The starting design is a 121-residue nanobody (VHH) modelled against a helix and the adjoining loops of acylphosphatase (acyP) from Lacticaseibacillus paracasei.

Target sequence: MVKLAKQIVVRGRVQGVGFRWATKMIADNLDISGTIENRSDGSVFIQAAGEPLNLAKFVAKVKAGPNPYANVSTYEEQPLEDVPNFRGFQVTG

Starting design: QVQLVESGGGVVQPGRSLRLSCAASGFTFSSYEMGWYRQAPGKQRELVASISDSGGYTNYADSVKGRFTISRDNSKNTMYLQMNSLKPEDTAVYYCARDLFYSEPGYSDYWGQGTQVTVSS

Computed backbone of the complex, before any changes:
């Protein structure tokens, strides 16, 4: 099974709006593993790994805002070369 | 299990203030973003204010900006809504909610029982 992994940073109306838990629900439904955390600068940091098609769907849903209250104004990603052994998708901070 | 208990509602005159409290138990409160919703008779439930798990980021509906203040005390597992300059259109049942703003099949929201706020001259 080929997996890809990405680091993602999103900014906008992304904290205090249920972003992390809505994103976890999407990740669990798409069999995406990784982590998500709020950063002190107001951004949300994500590490996500999964099959290429499902990861692409996950990214599209994150960019669109995972719930009606979120608004993603900037989206940045980088590939992860070495995929950590994530246990499901976890809200870490 | 997960419990959210609202208090602090009442009947007040326009221009007055109320402070709502939401006591939470049955989950790690400090890990969840929280919100206040309201529902007036014959209307859909609407988000009034929300707050990040640390309390550092807050959001407000336009209709309450500058008048309402959401806060939380994670050491007491309690969220608050300070409602100043109350107007008749603020009349509603107010609910506190855990960070479950999103609905999908198999996903559930956790809501309190609600507390009535009535603003009437």
């Amino acid at each position: 099974m080929v997996k890809l992994a990405k680091q993602i940073v999103v900014r906008g109306r992304v904290q205090g709006v249920g972003f992390r838990w809505a994103t976890k629900m999407i990740a669990d439904n798409l069999d995406i593993s990784g982590t998500i955390e709020n950063r002190s600068d107001g951004s949300v940091f994500i590490q996500a790994a999964g099959e290429p098609l499902n990861l692409a769907k996950f990214v599209a849903k994150v960019k669109a805002g995972p719930n009606p209250y979120a608004n993603v104004s900037t989206y940045e990603e980088q590939p992860l070369e070495d995929v950590p052994n994530f246990r499901g998708f976890q809200v870490t901070g | 299990q997960v419990q959210l208990v609202e208090s602090g509602g009442g009947v007040v005159q326009p221009g007055r203030s109320l402070r709502l409290s939401c006591a939470a138990s049955g989950f790690t409160f400090s890990s969840y973003e929280m919100g206040w919703y309201r529902q007036a008779p014959g209307k859909q439930r609407e988000l009034v204010a929300s707050i990040s798990d640390s309390g550092g980021y807050t959001n407000y509906a336009d209709s309450v900006k500058g008048r309402f203040t959401i806060s939380r005390d994670n050491s007491k597992n309690t969220m608050y809504l300070q409602m100043n300059s109350l107007k008749p259109e603020d009349t509603a049942v107010y609910y506190c909610a855990r960070d479950l703003f999103y609905s999908e099949p198999g996903y559930s929201d956790y809501w309190g029982q609600g507390t009535q706020v009535t603003v009437s001259s």

All structures and binding outcomes here are computed, not measured. Numbering is sequential along each chain rather than by antibody convention.

Binder E33, in CDR1, hydrogen-bonds to target N38 and the backbone of the target's G16–V17–G18 loop, and forms a salt bridge with target R20. In CDR2, D53 also pairs with target R20, S50 and N59 bond to the target G16 backbone, and Y57 rests against target Q15 and G42. Binder Y32, D99, Y102, E104 and Y107 cover the target helix at W21, A22 and M25, while binder L47 and F101 meet target Y69.

## Variant 1: E33D/Y102F

With E33D/Y102F applied, predicted binding is roughly maintained. The shorter D33 keeps the salt bridge to target R20 and the backbone bonds to G16 and V17, but loses those to G18 and N38. F102 leaves target A22, M25 and N67 and only grazes Y69. Binder F101 takes up A22, which may partly compensate. The starting design remains the running best.

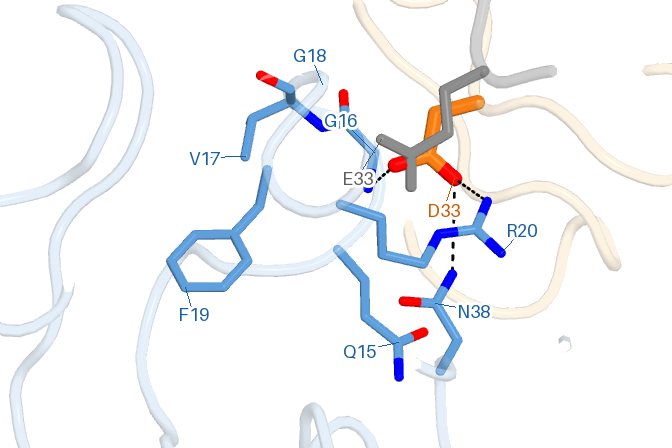
E33D beside target Q15–R20 and N38, with the old side chain gray, the new one orange and target residues blue. Throughout, dashed lines are the polar contacts of just the one model drawn; the discussion ignores those that don't recur across predictions.

## Variant 2: S31Y/Y32I

Incorporating S31Y/Y32I is predicted to reduce affinity. Beforehand, CDR1 residue S31 brushes target R20 and W21, and Y32 lies against W21. The variant cannot be placed reliably, so its contacts are unknown. Crowding at 31 or loss of the aromatic ring at 32 could be responsible. Neither substitution is kept.

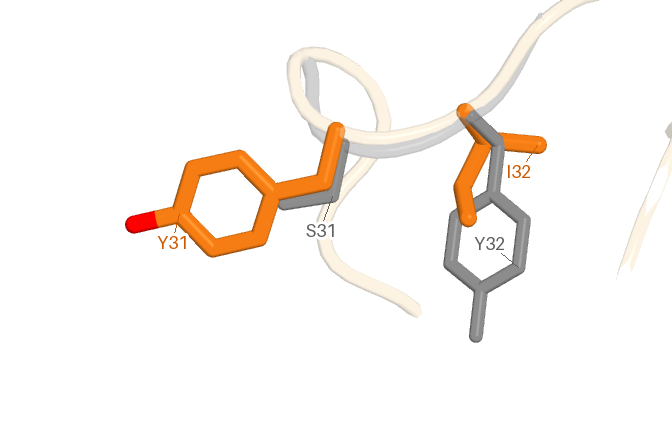
S31Y/Y32I, with the old binder laid onto the new pose and no target residue close enough to draw.

## Variant 3: E33D/G56S

The model suggests that E33D/G56S leaves affinity higher than before. D33 gives up the hydrogen bonds to target G16 and N38, but sits against G16 and G18, bonds to the V17 and G18 backbone and still pairs with R20. Position 56, in CDR2, has no stable contact as either residue. Binder Y37 and L100 gain target Y69 and binder F101 gains target A22, although N59 and Y102 lose contacts. The interface may simply seat better, but neither substitution can be credited alone. The variant becomes the running best.

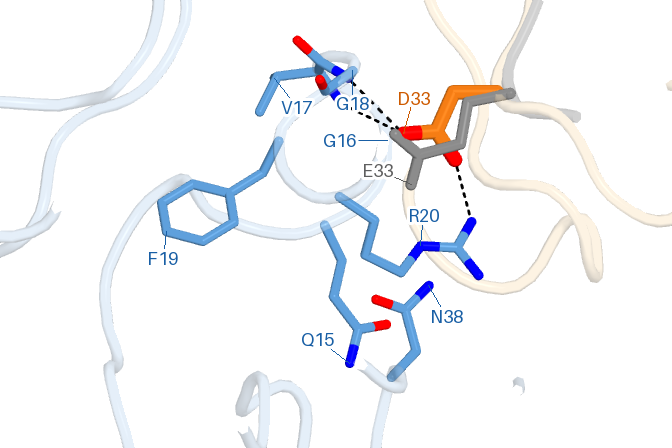
E33D with target Q15–R20 and N38.

## Variant 4: S56G/Y107W

In prediction, the S56G/Y107W mutant looks like a slight step backward. Binder Y107 has no lasting contact in the running best, whereas the larger W107 reaches M25 on the target helix. Position 56 stays out of contact. These contacts do not explain the dip, and the running best stands.

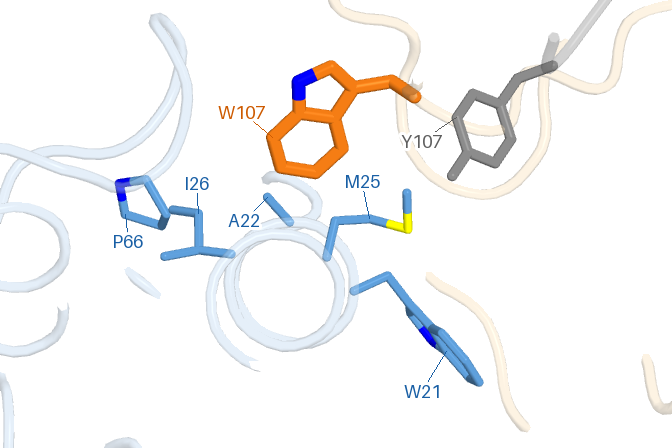
Y107W near target W21, A22, M25, I26 and P66, with the old binder laid onto the new pose.

## Variant 5: D33L/S52G

Carrying D33L/S52G, the binder is expected to attach far less firmly, and no dependable binding geometry emerges. Leucine can neither accept hydrogen bonds from the target V17 and G18 backbone nor pair with R20, as D33 does. That is a plausible cause, though glycine in place of S52, which skims target Q15 and G16, may also loosen CDR2. Both substitutions are dropped.

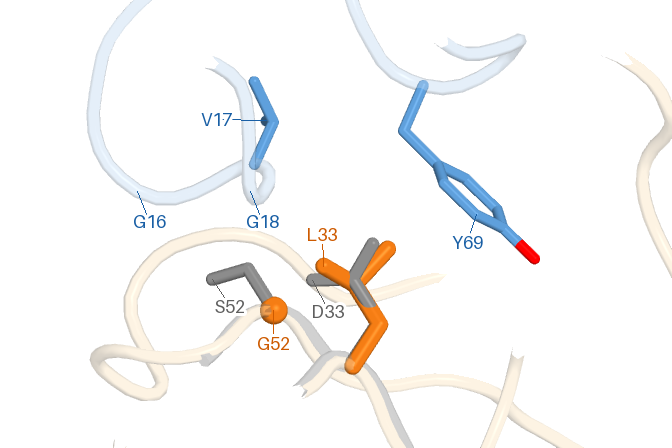
D33L/S52G near target G16, V17, G18 and Y69, with the old binder laid onto the new pose.

## Variant 6: R98K/Y102W

The R98K/Y102W mutant is computed to be affinity-enhancing. Binder Y102 has no consistent contact in the running best, but W102 lies against target A22, N67 and P68. Its broad indole may span the gap between helix and loop better than tyrosine. Position 98, also in CDR3, makes no stable contact but could act indirectly. Binder N59 regains its bond to target G16, while S31, Y37 and F101 lose contacts. Both substitutions are carried forward.

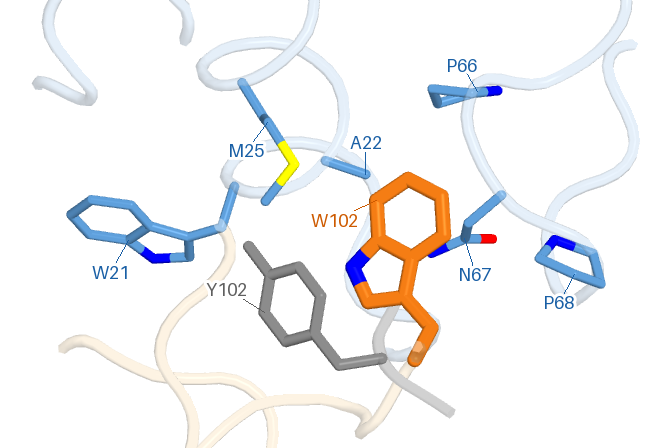
Y102W among target W21, A22, M25 and P66–P68.

## Variant 7: D33Y

With D33Y applied, predicted binding is greatly reduced. The bonds to the target G16–G18 backbone and the R20 salt bridge disappear, and the binder adopts a different pose, with Y33 against target Q7, Q78, P79 and L80. This lone substitution suggests that the original site needs a compact acid and cannot house a bulky neutral ring. D33 stays.

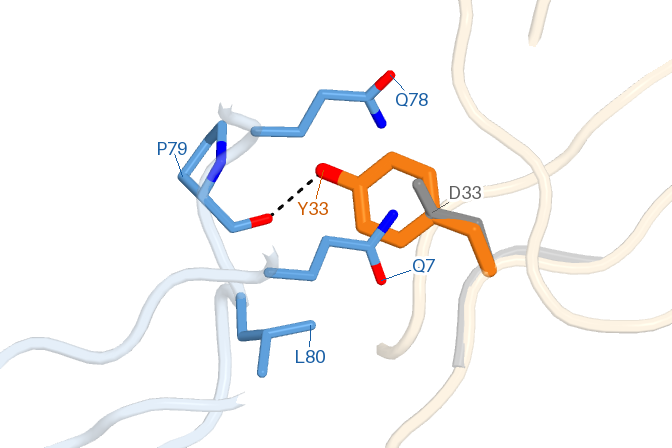
D33Y near target Q7 and Q78–L80, with the old binder laid onto the new pose.

## Variant 8: S31R/S56G/W102P

Incorporating S31R/S56G/W102P is predicted to leave affinity about the same. The long R31 reaches the target V91 backbone with a hydrogen bond that serine lacks. P102 keeps target P68 but loses A22 and N67, and position 56 remains uninvolved. Binder Y37 regains target Y69, while binder N59 loses its bond to target G16. Gains and losses may cancel, and the running best is unchanged.

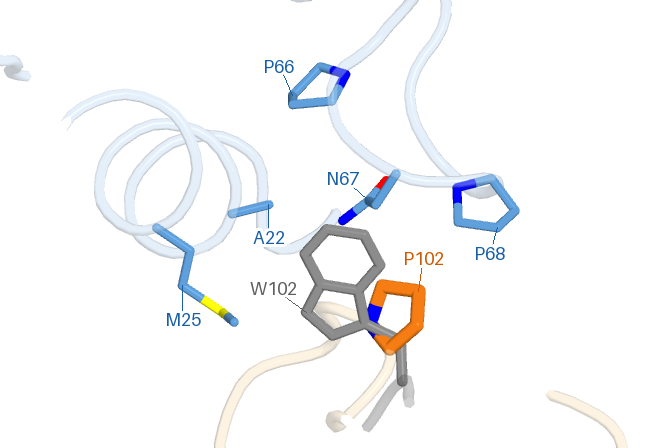
W102P with target A22, M25 and P66–P68.

## Variant 9: S108M

The model suggests that S108M leaves affinity about where it was. Neither side chain at this CDR3 position engages the target steadily, which probably explains the tolerance, even though binder D33 loses its bond to target G16. The substitution is not retained.

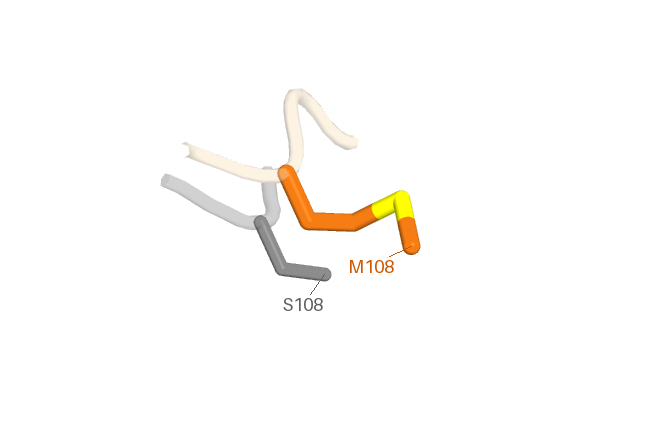
S108M, with no target residue near enough to draw.

## Variant 10: S56G/D99G/W102Y

As modelled, the S56G/D99G/W102Y mutant is probably a step backward. Binder D99 rests on target W21, whereas G99 only grazes target G18. Y102 keeps tryptophan's partners and adds packing and a backbone bond at target P66, and position 56 still has no contact. Among other shifts, binder D33 and D53 lose bonds to target G16 and N38, respectively. Glycine at 99 may cost packing and CDR3 rigidity, but its effect is not isolated. The running best stands.

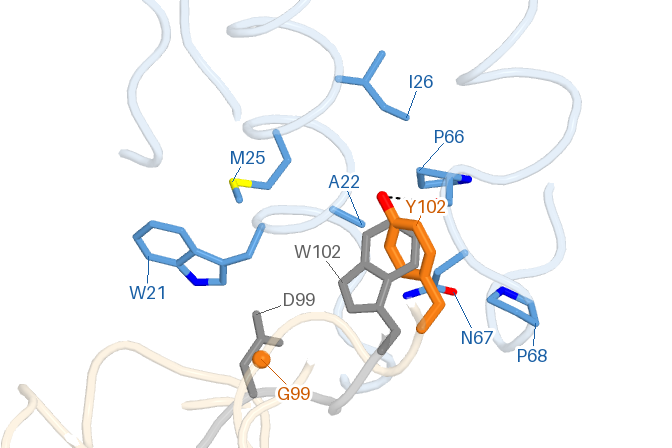
W102Y and D99G with target W21, A22, M25, I26 and P66–P68.

## Variant 11: S56G/K98A/W102Y

Carrying S56G/K98A/W102Y, the binder is predicted to attach far less firmly. Y102 sits at target P68 and Y69, without tryptophan's hold on A22 and N67, and binder L100 loses target Y69. Positions 56 and 98 have no stable contact before or after. Since variant 10 shares S56G/W102Y and fares less badly, a long basic residue at 98 may help shape CDR3, though the variants also differ at 99. None of these substitutions is kept.

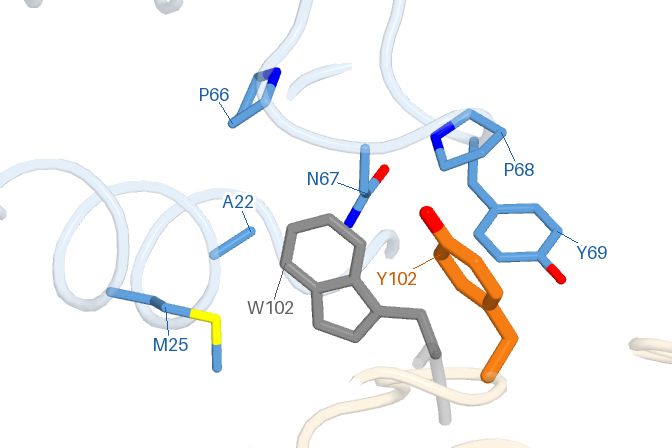
W102Y with target A22, M25 and P66–Y69.

## Variant 12: A61E/F101Y

The A61E/F101Y mutant is predicted to be affinity-enhancing. Framework position 61 does not engage the target as either residue, and Y101 bonds through its backbone to target Y69 just as F101 does. The contacts therefore leave the gain unexplained. Both substitutions enter the running best.

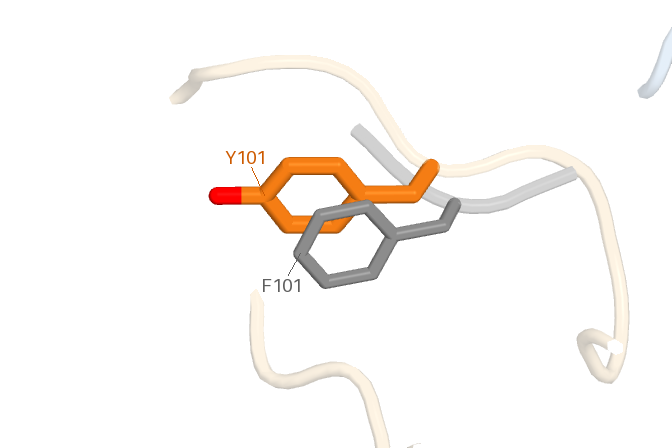
F101Y, with no target residue close enough to draw.

## Variant 13: S52Q

With S52Q applied, modelled binding is sharply reduced. Binder S52 only skims target Q15 and G16, while Q52 hydrogen-bonds to Q15 and presses on G16. Binder Y37, Y57 and N59 also gain contacts, but D33 loses its bond to target G16 and W102 loses target P68. The longer side chain may wedge against the loop and unsettle the fit despite the added contacts. S52 is retained.

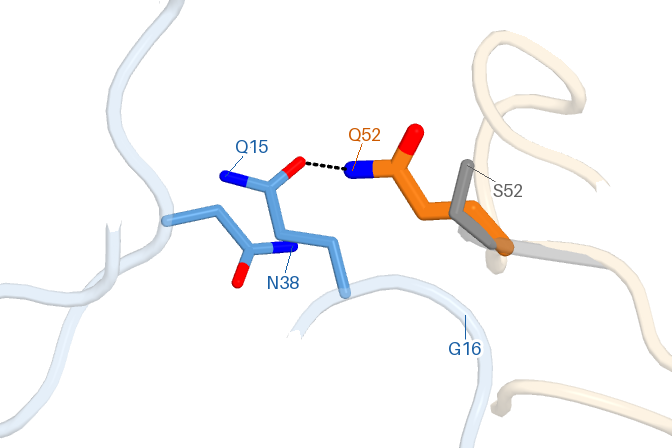
S52Q with target Q15, G16 and N38.

## Variant 14: S31R/W102T

Incorporating S31R/W102T is expected to reduce affinity. R31 again bonds to the target V91 backbone, but the small T102 keeps only target N67, losing A22 and P68. At target Y69, binder Y37 loses its hydrogen bond, and Y101 trades its backbone bond for side-chain contacts. Variant 8 tolerates S31R alongside a proline that still touches target P68, so lost nonpolar packing there may contribute. The variant is not carried forward.

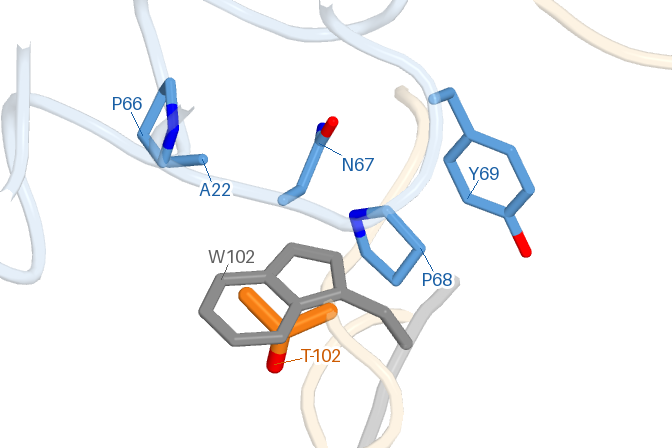
W102T with target A22 and P66–Y69.

## The final design and what the target favors

The overall best is variant 12, carrying E33D/G56S/A61E/R98K/F101Y/Y102W relative to the start. Its predicted binding is far better than the starting design's, with moderate confidence in the interface.

Final design: QVQLVESGGGVVQPGRSLRLSCAASGFTFSSYDMGWYRQAPGKQRELVASISDSGSYTNYEDSVKGRFTISRDNSKNTMYLQMNSLKPEDTAVYYCAKDLYWSEPGYSDYWGQGTQVTVSS

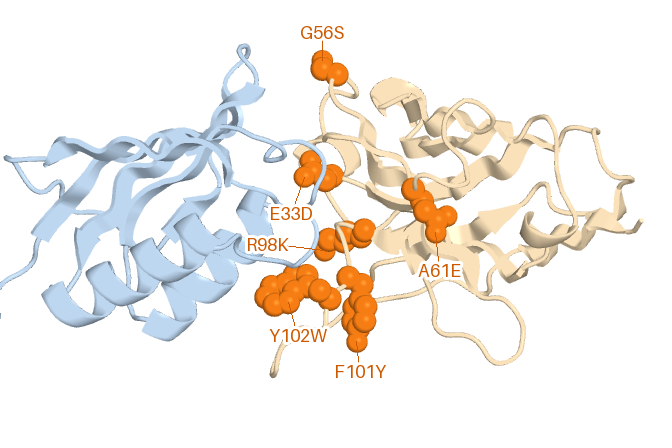
The final complex, with the target pale blue, the binder pale orange and side chains that differ from the start as orange spheres.

The predictions favor a compact acid at binder position 33, facing the target G16–G18 backbone and R20, with a small serine at 52. They also favor nonpolar contact from position 102 near target A22, N67 and P68. Tryptophan supplies this in the best design, although proline is tolerated in one combination.

Around these positions, binder D53 pairs with target R20, Y57 covers target Q15 and G42, Y32 and D99 meet target W21, and E104 and Y107 meet target M25. Binder Y37, L47, L100 and Y101 surround target Y69. None of these is varied alone, so their individual importance is uncertain. The same holds for binder S56, E61 and K98, which accompany predicted gains without steady contact.

The predictions most clearly disfavor a bulky neutral residue at 33 and the longer glutamine at 52. On weaker evidence from combined substitutions, they also discourage leucine at 33, S31Y/Y32I, threonine at 102, and cutting back the side chains at 98 or 99.